# Substitutions in an antibody Fv against a Fusobacterium glutaredoxin domain-containing protein

Target, a glutaredoxin domain-containing protein from Fusobacterium (residues unprefixed): MIKVYGKENCSKCTSLKGILTNRNIEFEYIEDVKTLMIVASKARIMSAPVIEYNDTVYSMEAFLKVI

Starting Fv (heavy chain H: and light chain L:, each numbered sequentially): VH: QVQLVQSGAEVKKPGSSVKVSCKASGGTFSNYAINWVRQAPGQGLEWMGGIYPIDGSTNYAQKFQGRVTITADKSTSTAYMELSSLRSEDTAVYYCARTSDDIIFIFPPMDVWGQGTTVTVSS VL: QSVLTQPPSASGTPGQRVTISCSGSSSNIGGFGVNWYQQLPGTAPKLLIYDNNKRPSGVPDRFSGSKSGTSASLAISGLQSEDEADYYCAAWGSSLSSWVFGGGIKLTVL

Backbone model:
């Protein structure tokens, strides 16, 4: 299961959702600021979106390289 | 232009509580976090916690967990910080500050600061 | 004690270039952007630099920032008397789940 943690008015988050939809990849989109900060802080990722996939947390750039 | 205007100075007795307000104007209140940072006399800056008014999510520094409550009222564009069980070492200037409305950064800087509210705790 | 380490003071003369340091760890400066705040006497802090080296609108380009590993620097070129202030570095700290600040450095312009 792919979990995408985003924030409101985030253009990169919208772009990622579009990419996954266009590739017919199933994902859960989570827009909860507290959860985003917790996940991002542990992974030392500074920018939304943050993606959890196969028990690993990715930046958008890193995630696009593994799918 | 965003401005943050805080409530006036307070003198409190030990053991009481104080509630400081922070009213935002000139921008969209719900799109950014409001943080509370205090500064004791002659000392540095200390983050207490913050709130995202859009959903009411809060984060608190561990030192203040259990004593601080941060709330927001979107209808009045006002955030509040309440500090309970006051002690003399809580004497400080209390600032509210917003993080920037940055659509990319999860941890954006505090780009607009209120004027500060002096809270004095004495018998 | 502040989580980030700054020297307590620095000084310079008008026109000089001064550099103000800030030291942290992998859990704060090493993993997150560094912000700098200027506090003029009797006033609220003001954002001066964010994300290591970016200036908000209205901050003169004689203020610059950099980061190397777990250390950060603020440089002020063409030092002016109005630059006399306290300067704080700040970053998000993952180990504390908090914003963390340096202790502040008092800059005196002689």
């Amino acid at each position: 299961m792919i979990k995408v943690y985003g924030k409101e008015n985030c253009s990169k988050c919208t772009s990622l959702k579009g990419i996954l939809t266009n590739r017919n990849i199933e994902f859960e989109y989570i827009e909860d600021v507290k959860t985003l900060m917790i996940v991002a802080s542990k992974a030392r990722i500074m920018s939304a979106p943050v993606i959890e996939y196969n028990d690993t947390v990715y930046s958008m750039e890193a995630f696009l390289k593994v799918i | 232009q965003v401005q943050l205007v805080q409530s006036g100075a307070e003198v409190k007795k030990p053991g009481s509580s104080v509630k400081v307000s922070c009213k935002a104007s000139g921008g969209t209140f719900s799109n950014y976090a409001i943080n509370w940072v205090r500064q004791a006399p002659g000392q540095g800056l200390e983050w207490m916690g913050g709130i995202y008014p859009i959903d009411g999510s809060t984060n608190y520094a561990q030192k203040f967990q259990g004593r601080v409550t941060i709330t927001a009222d979107k209808s009045t564009s006002t955030a509040y910080m309440e500090l309970s069980s006051l002690r003399s070492e809580d004497t400080a200037v209390y600032y509210c500050a917003r993080t920037s409305d940055d659509i990319i950064f999860i941890f954006p800087p505090m780009d607009v600061w209120g004027q500060g509210t002096t809270v004095t705790v004495s018998s | 004690q502040s989580v980030l380490t700054q020297p307590p003071s620095a000084s310079g003369t008008p026109g000089q270039r001064v550099t103000i340091s800030c030291s942290g760890s992998s859990s704060n400066i090493g993993g997150f952007g560094v912000n700098w705040y200027q506090q003029l006497p009797g006033t609220a802090p003001k954002l001066l630099i964010y994300d290591n080296n970016k200036r908000p609108s209205g901050v003169p380009d004689r203020f610059s920032g950099s980061k190397s590993g777990t250390s950060a620097s603020l440089a002020i070129s063409g030092l002016q008397s109005e630059d006399e202030a306290d300067y704080y570095c700040a970053a998000w700290g993952s180990s504390l789940s908090s914003w963390v600040f340096g202790g502040g450095i008092k800059l005196t312009v002689l």

All structures, and all gains, losses and neutral effects, are computed rather than measured.

## Trial 1: L:p.Phe32Gln

Is the L:p.Phe32Gln variant predicted to bind more tightly or more loosely than the reference, initially the starting design?

Result: More loosely. L:Phe32, in CDR-L1, rests against the target's Ser41 and Arg44, whereas the glutamine variant cannot be placed with confidence. A flexible amide is probably a poor replacement for the ring's broad packing surface.

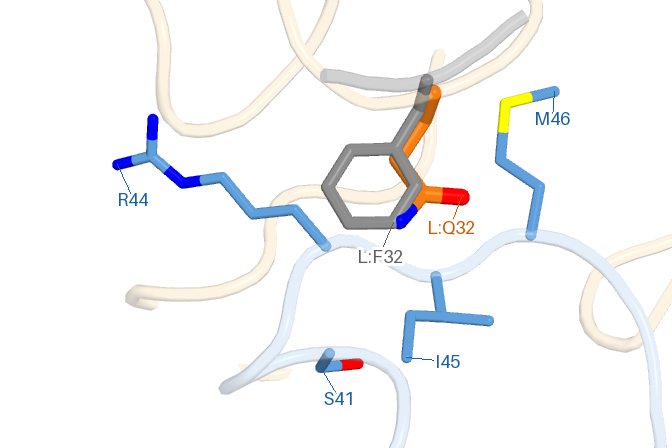
L:p.Phe32Gln beside Ser41 and Arg44, with the old side chain gray, the new one orange and target residues blue. These views use one predicted model apiece and draw its polar contacts as dashes; the discussion ignores those that don't recur across predictions.

## Trial 2: H:p.Phe107Leu

Should H:p.Phe107Leu be considered a gain-of-binding variant?

Result: No, it is predicted to lose binding. H:Phe107, in CDR-H3, covers Met37, Ala40 and Ser41 on a target helix. Leucine yields no reliable model of the complex, which suggests that hydrophobicity without the ring's size and shape is insufficient.

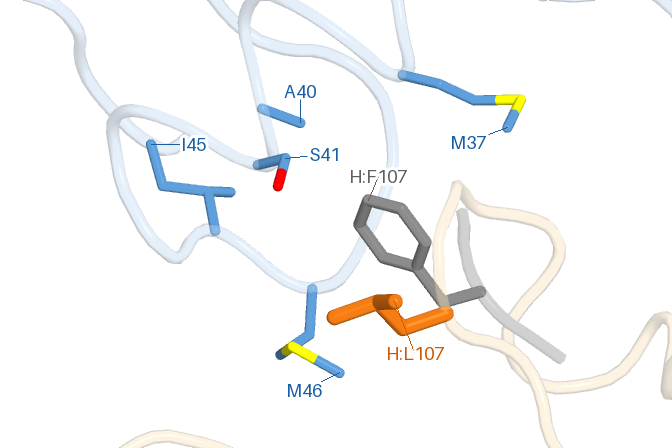
H:p.Phe107Leu beside Met37, Ala40 and Ser41.

## Trial 3: H:p.Ile103Asp

In predicted binding, is H:p.Ile103Asp an improvement or a regression?

Result: A large improvement, and the variant becomes the reference. In CDR-H3, H:Ile103 lies against Asn9; aspartate instead hydrogen-bonds to Ser11. A carboxylate seems to suit this polar patch better than a hydrocarbon, even though the backbone of H:Phe105 loses its hydrogen bond to Lys7.

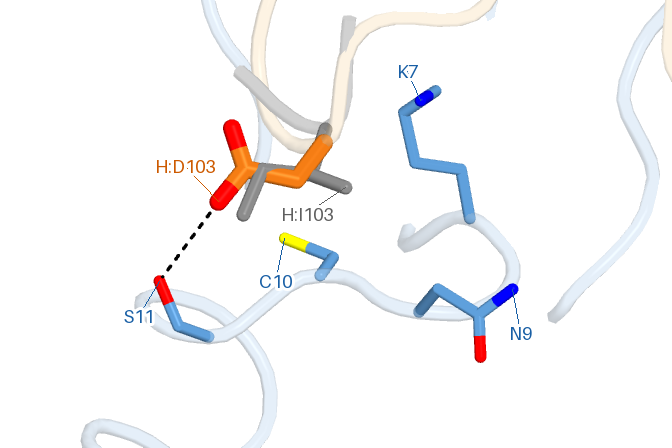
H:p.Ile103Asp beside Lys7, Asn9 and Ser11.

## Trial 4: H:p.Ile106Ser

How would you characterise the impact of H:p.Ile106Ser on the bound state?

Result: The modelled bound state is strongly destabilised. H:Ile106, in CDR-H3, nestles among Leu36, Met37, Ala40, Met46, Ser47 and Ala48, and its backbone hydrogen-bonds to that of Met46. The serine variant's placement is uncertain, but so small and polar a residue probably cannot fill this largely hydrophobic pocket.

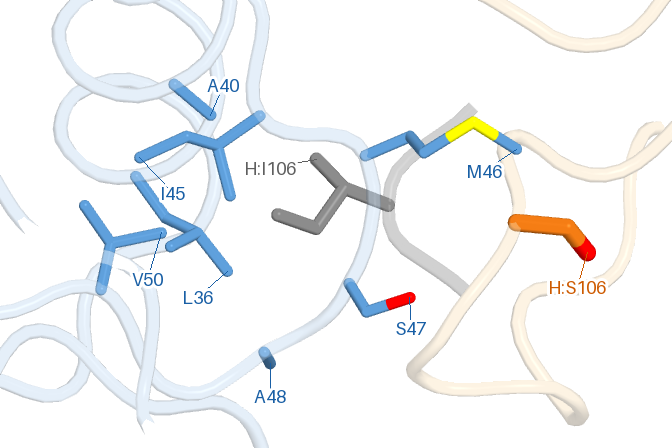
H:p.Ile106Ser laid onto the reference's pose, beside Leu36, Ala40 and Met46.

## Trial 5: L:p.Ser97Phe

Is the L:p.Ser97Phe variant expected to keep, gain or lose binding?

Result: It is likely to gain binding, and becomes the reference. L:Ser97, in CDR-L3, has no consistent contact with the target, while phenylalanine reaches Met37, Ile38 and Ser41. The gain plausibly comes from burying more of the helix's nonpolar surface.

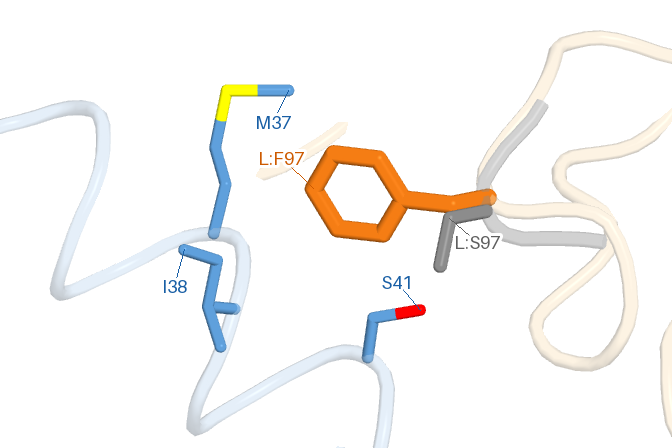
L:p.Ser97Phe beside Met37, Ile38 and Ser41.

## Trial 6: L:p.Gly31Gln

Compared with the reference, does the L:p.Gly31Gln version have improved binding?

Result: No, predicted binding declines sharply. L:Gly31, in CDR-L1, only grazes Arg44 and Met46. Glutamine leans on Arg44, but L:Ser26 loses its side-chain hydrogen bond to that residue and L:Phe32 loses contact with Ser41. A side chain here may disturb how the loop sits.

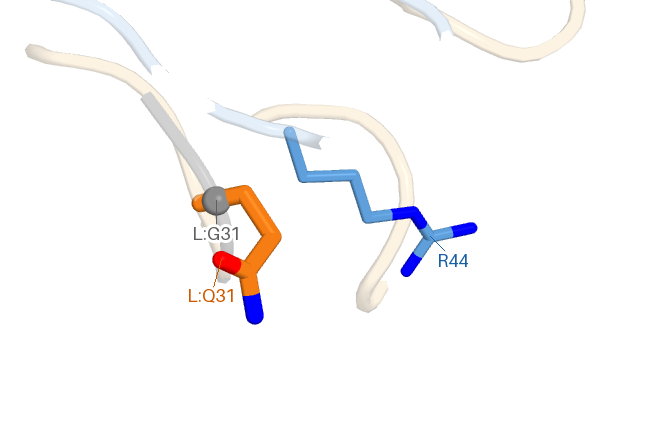
L:p.Gly31Gln beside Arg44.

## Trial 7: H:p.Asp55Asn

Does the H:p.Asp55Asn variant bind more tightly or more loosely than the reference?

Result: Neither; it is predicted to bind about as well, and is not kept. H:Asp55, in CDR-H2, lies near the target's similarly charged Asp32. Asparagine removes that pairing but only brushes Asp32 and Val33, so the repulsion apparently costs little.

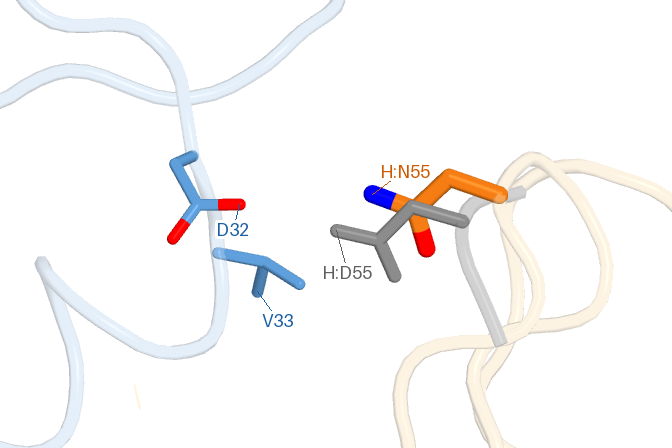
H:p.Asp55Asn beside Asp32 and Val33.

## Trial 8: H:p.Ile106Ser

With L:Phe97 now present, should H:p.Ile106Ser be considered a gain-of-binding variant?

Result: No, it shows a large predicted loss. Serine keeps the backbone pairing with Met46 and adds hydrogen bonds to the backbones of Met46, Ser47 and Ala48. H:Asp103 and H:Phe105 also gain hydrogen bonds. Isoleucine's packing is gone, however, and these polar contacts seem unable to compensate.

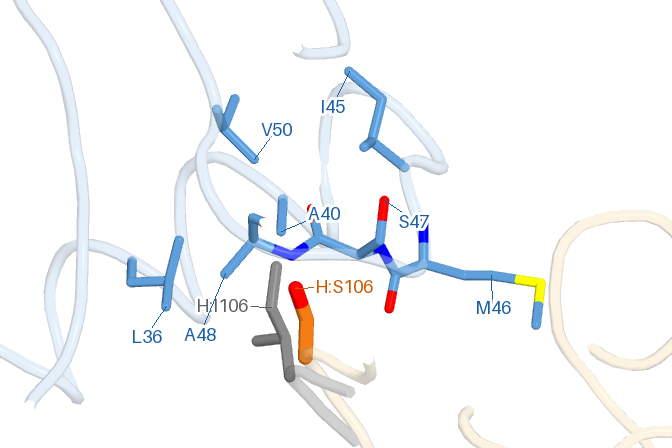
H:p.Ile106Ser beside Leu36, Ala40, Met46, Ser47 and Ala48.

## Trial 9: L:p.Gly31Asp

In computed binding, is L:p.Gly31Asp an improvement or a regression?

Result: A regression. Where glycine makes only glancing contact, aspartate packs against Arg44 and forms a salt bridge with it. Yet L:Ser26 loses its backbone and side-chain hydrogen bonds to that arginine. As with glutamine, the added contact appears to come at the expense of the loop's fit.

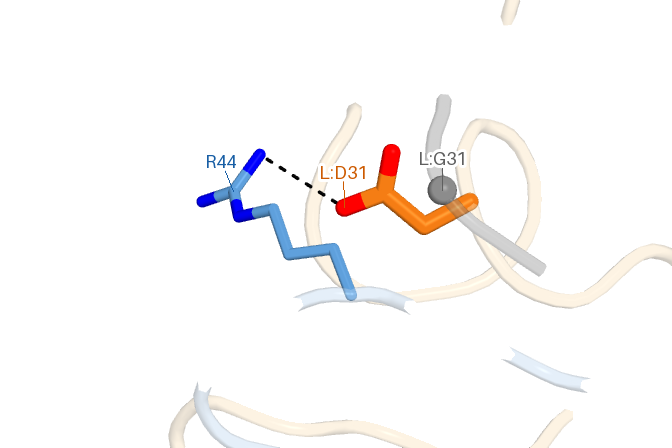
L:p.Gly31Asp beside Arg44.

## Trial 10: L:p.Ser26Gly

What is the impact of L:p.Ser26Gly on the bound state?

Result: Its predicted stability is essentially unaltered, and the reference stands. L:Ser26, in CDR-L1, hydrogen-bonds to Arg44 through both backbone and hydroxyl. Glycine retains the backbone bond, suggesting that the hydroxyl is dispensable and that losing its bond does not alone explain trial 6.

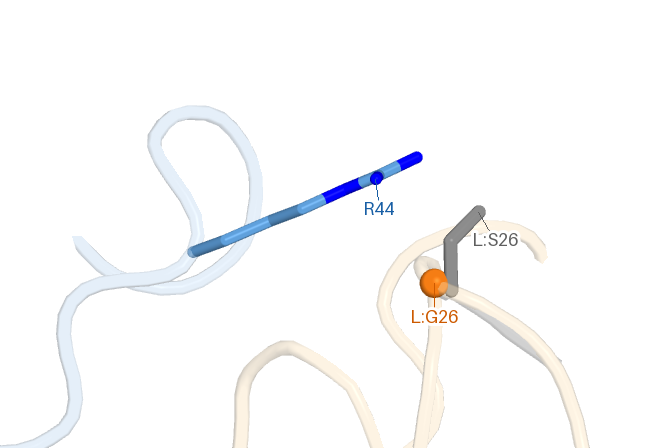
L:p.Ser26Gly beside Arg44.

## Trial 11: H:p.Phe107Met

Would you expect H:p.Phe107Met to keep, gain or lose binding?

Result: It is expected to lose binding by a wide margin. Methionine keeps phenylalanine's contact with Met37 but not those with Ala40 and Ser41. H:Ile106 also parts from Ala40, and L:Ser26 loses a hydrogen bond to Arg44, although L:Ser94 now meets Ser41. Taken with leucine, this points to a need for the ring.

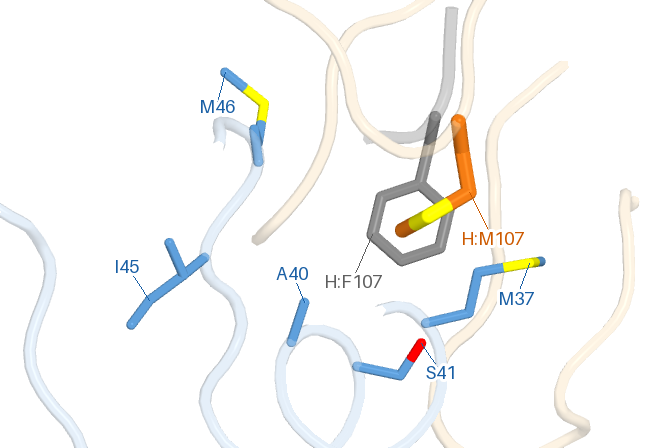
H:p.Phe107Met beside Met37, Ala40 and Ser41.

## Trial 12: H:p.Ile104Gly

Does H:p.Ile104Gly improve binding over the reference?

Result: Yes, predicted binding improves, and the variant becomes the reference. This CDR-H3 position keeps its backbone-to-backbone hydrogen bond with Ala48 and adds another with Asn9. H:Asp101 gains packing and hydrogen bonds with Asn9, while H:Asp102 releases Lys7 and H:Phe105 releases Met46. Glycine's small size and flexibility may let the loop settle against Asn9.

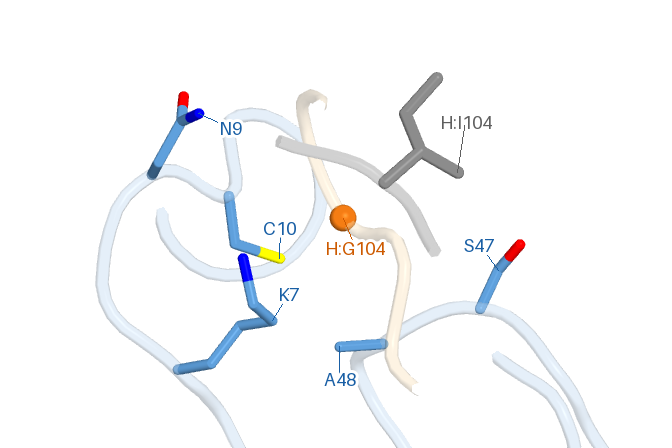
H:p.Ile104Gly beside Lys7, Asn9 and Ala48.

## Trial 13: H:p.Asp55Arg

Is the H:p.Asp55Arg variant predicted to bind more tightly or more loosely?

Result: Neither; it is about level with the reference, which stays. Arginine removes the like charge near Asp32 but merely skims Glu31, forming no salt bridge. New contacts from H:Asn31 to Glu8 and H:Asp103 to Ser11 bring no evident net benefit. Charge seems to matter little here.

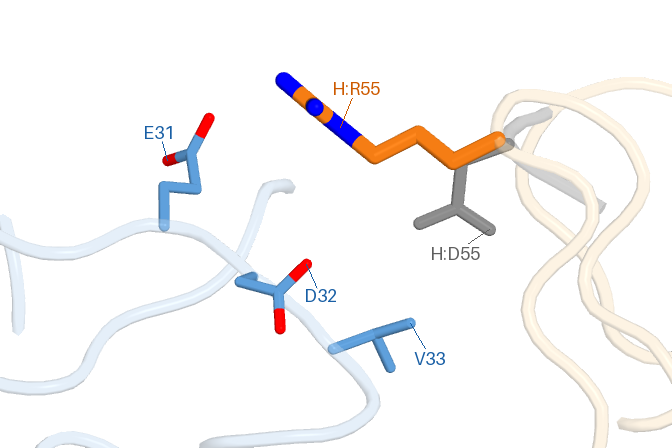
H:p.Asp55Arg beside Glu31, Asp32 and Val33.

## Trial 14: H:p.Gly104Ser

Does H:p.Gly104Ser count as a gain-of-binding variant?

Result: No, it is computed to lose binding. Serine preserves the backbone bond with Ala48, but both this position and H:Asp101 lose their hold on Asn9. A new bond from the H:Asp103 backbone to Lys7 apparently falls short of replacing it. Even a small side chain seems to obstruct the arrangement glycine allows.

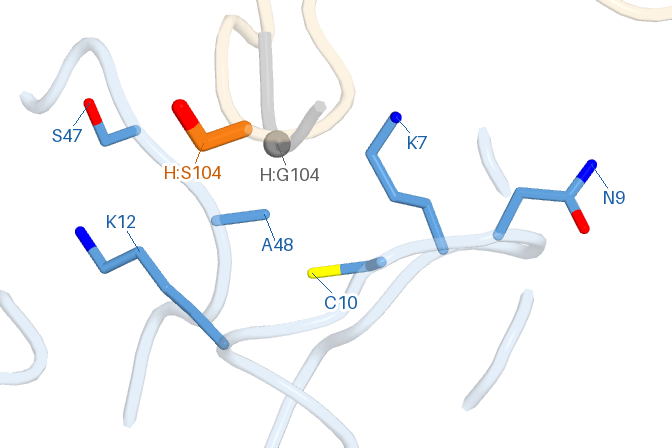
H:p.Gly104Ser beside Lys7, Asn9 and Ala48.

## Trial 15: L:p.Trp92Ser

For predicted binding, is L:p.Trp92Ser an improvement or a regression?

Result: A large regression. L:Trp92, in CDR-L3, lies across Met37 and Ser41 and hydrogen-bonds to the latter; serine makes no lasting contact. Contacts from H:Tyr52 to Met37, H:Thr58 to Lys34 and L:Phe32 to Arg44 also disappear, though L:Leu96 and H:Asp102 gain others. The indole probably helps position both chains.

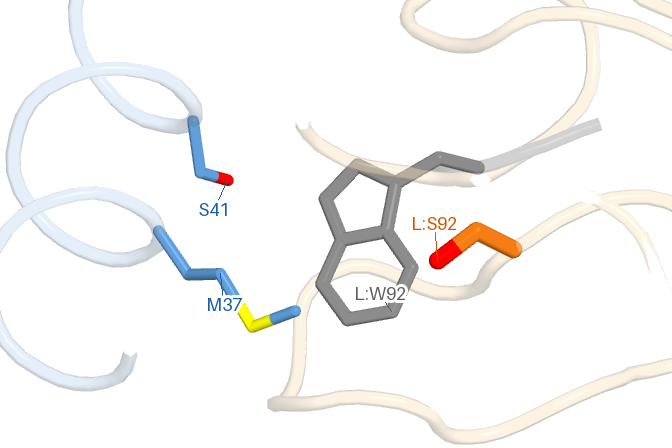
L:p.Trp92Ser beside Met37 and Ser41.

## Trial 16: L:p.Ser26Tyr

How does L:p.Ser26Tyr affect the bound state?

Result: Its modelled stability is about the same, so serine stays. Tyrosine trades the side-chain hydrogen bond to Arg44 for packing, and H:Asp103 gains packing against Ser11. The backbone bond to Arg44 survives, as with glycine, which may explain this position's tolerance.

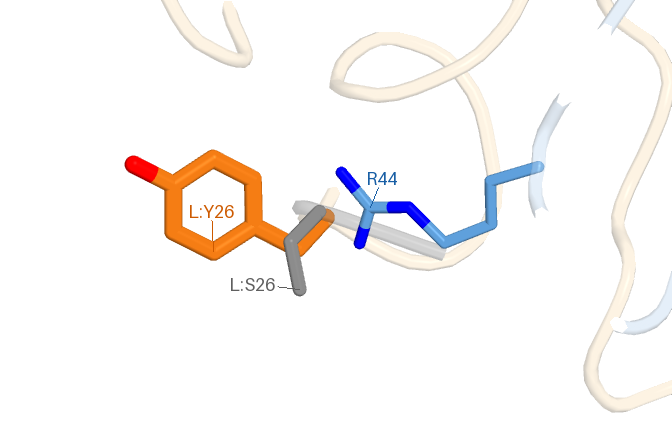
L:p.Ser26Tyr beside Arg44.

## The design with H:p.Ile103Asp, H:p.Ile104Gly and L:p.Ser97Phe

The best design is the reference from trial 12, which carries these three substitutions. It is predicted to bind far better than the start, with a confidently modelled interface.

Final sequence: VH: QVQLVQSGAEVKKPGSSVKVSCKASGGTFSNYAINWVRQAPGQGLEWMGGIYPIDGSTNYAQKFQGRVTITADKSTSTAYMELSSLRSEDTAVYYCARTSDDDGFIFPPMDVWGQGTTVTVSS VL: QSVLTQPPSASGTPGQRVTISCSGSSSNIGGFGVNWYQQLPGTAPKLLIYDNNKRPSGVPDRFSGSKSGTSASLAISGLQSEDEADYYCAAWGSSLFSWVFGGGIKLTVL

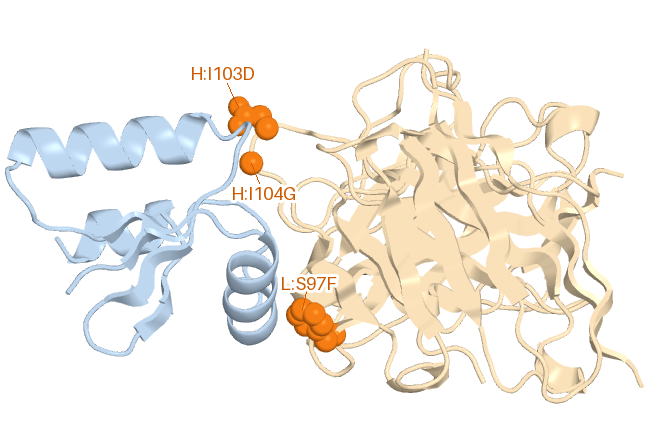
The final complex, with the target pale blue, the binder pale orange and side chains that differ from the start as orange spheres.

## What this target wants from a binder

The predictions favor a hydrophobic core around the target helix bearing Met37, Ala40 and Ser41. H:Ile106 supplies a branched nonpolar side chain between that helix and the Met46 loop, while H:Phe107, L:Trp92, L:Phe97 and L:Phe32 supply aromatic surfaces.

Near Lys7, Asn9 and Ser11, they favor polar contacts and a flexible backbone: H:Asp103 bonds to Ser11, and H:Gly104 pairs with Asn9 and Ala48. In the final model, H:Asp101 also engages Asn9 and forms a salt bridge with Lys7, although no trial varies it.

They disfavor replacing the core's rings or isoleucine with smaller or more polar groups, and adding side chains at L:Gly31 or H:Gly104, even when a new hydrogen bond or salt bridge results. L:Ser26 and H:Asp55 tolerate the substitutions tried, but offer no clear predicted gain.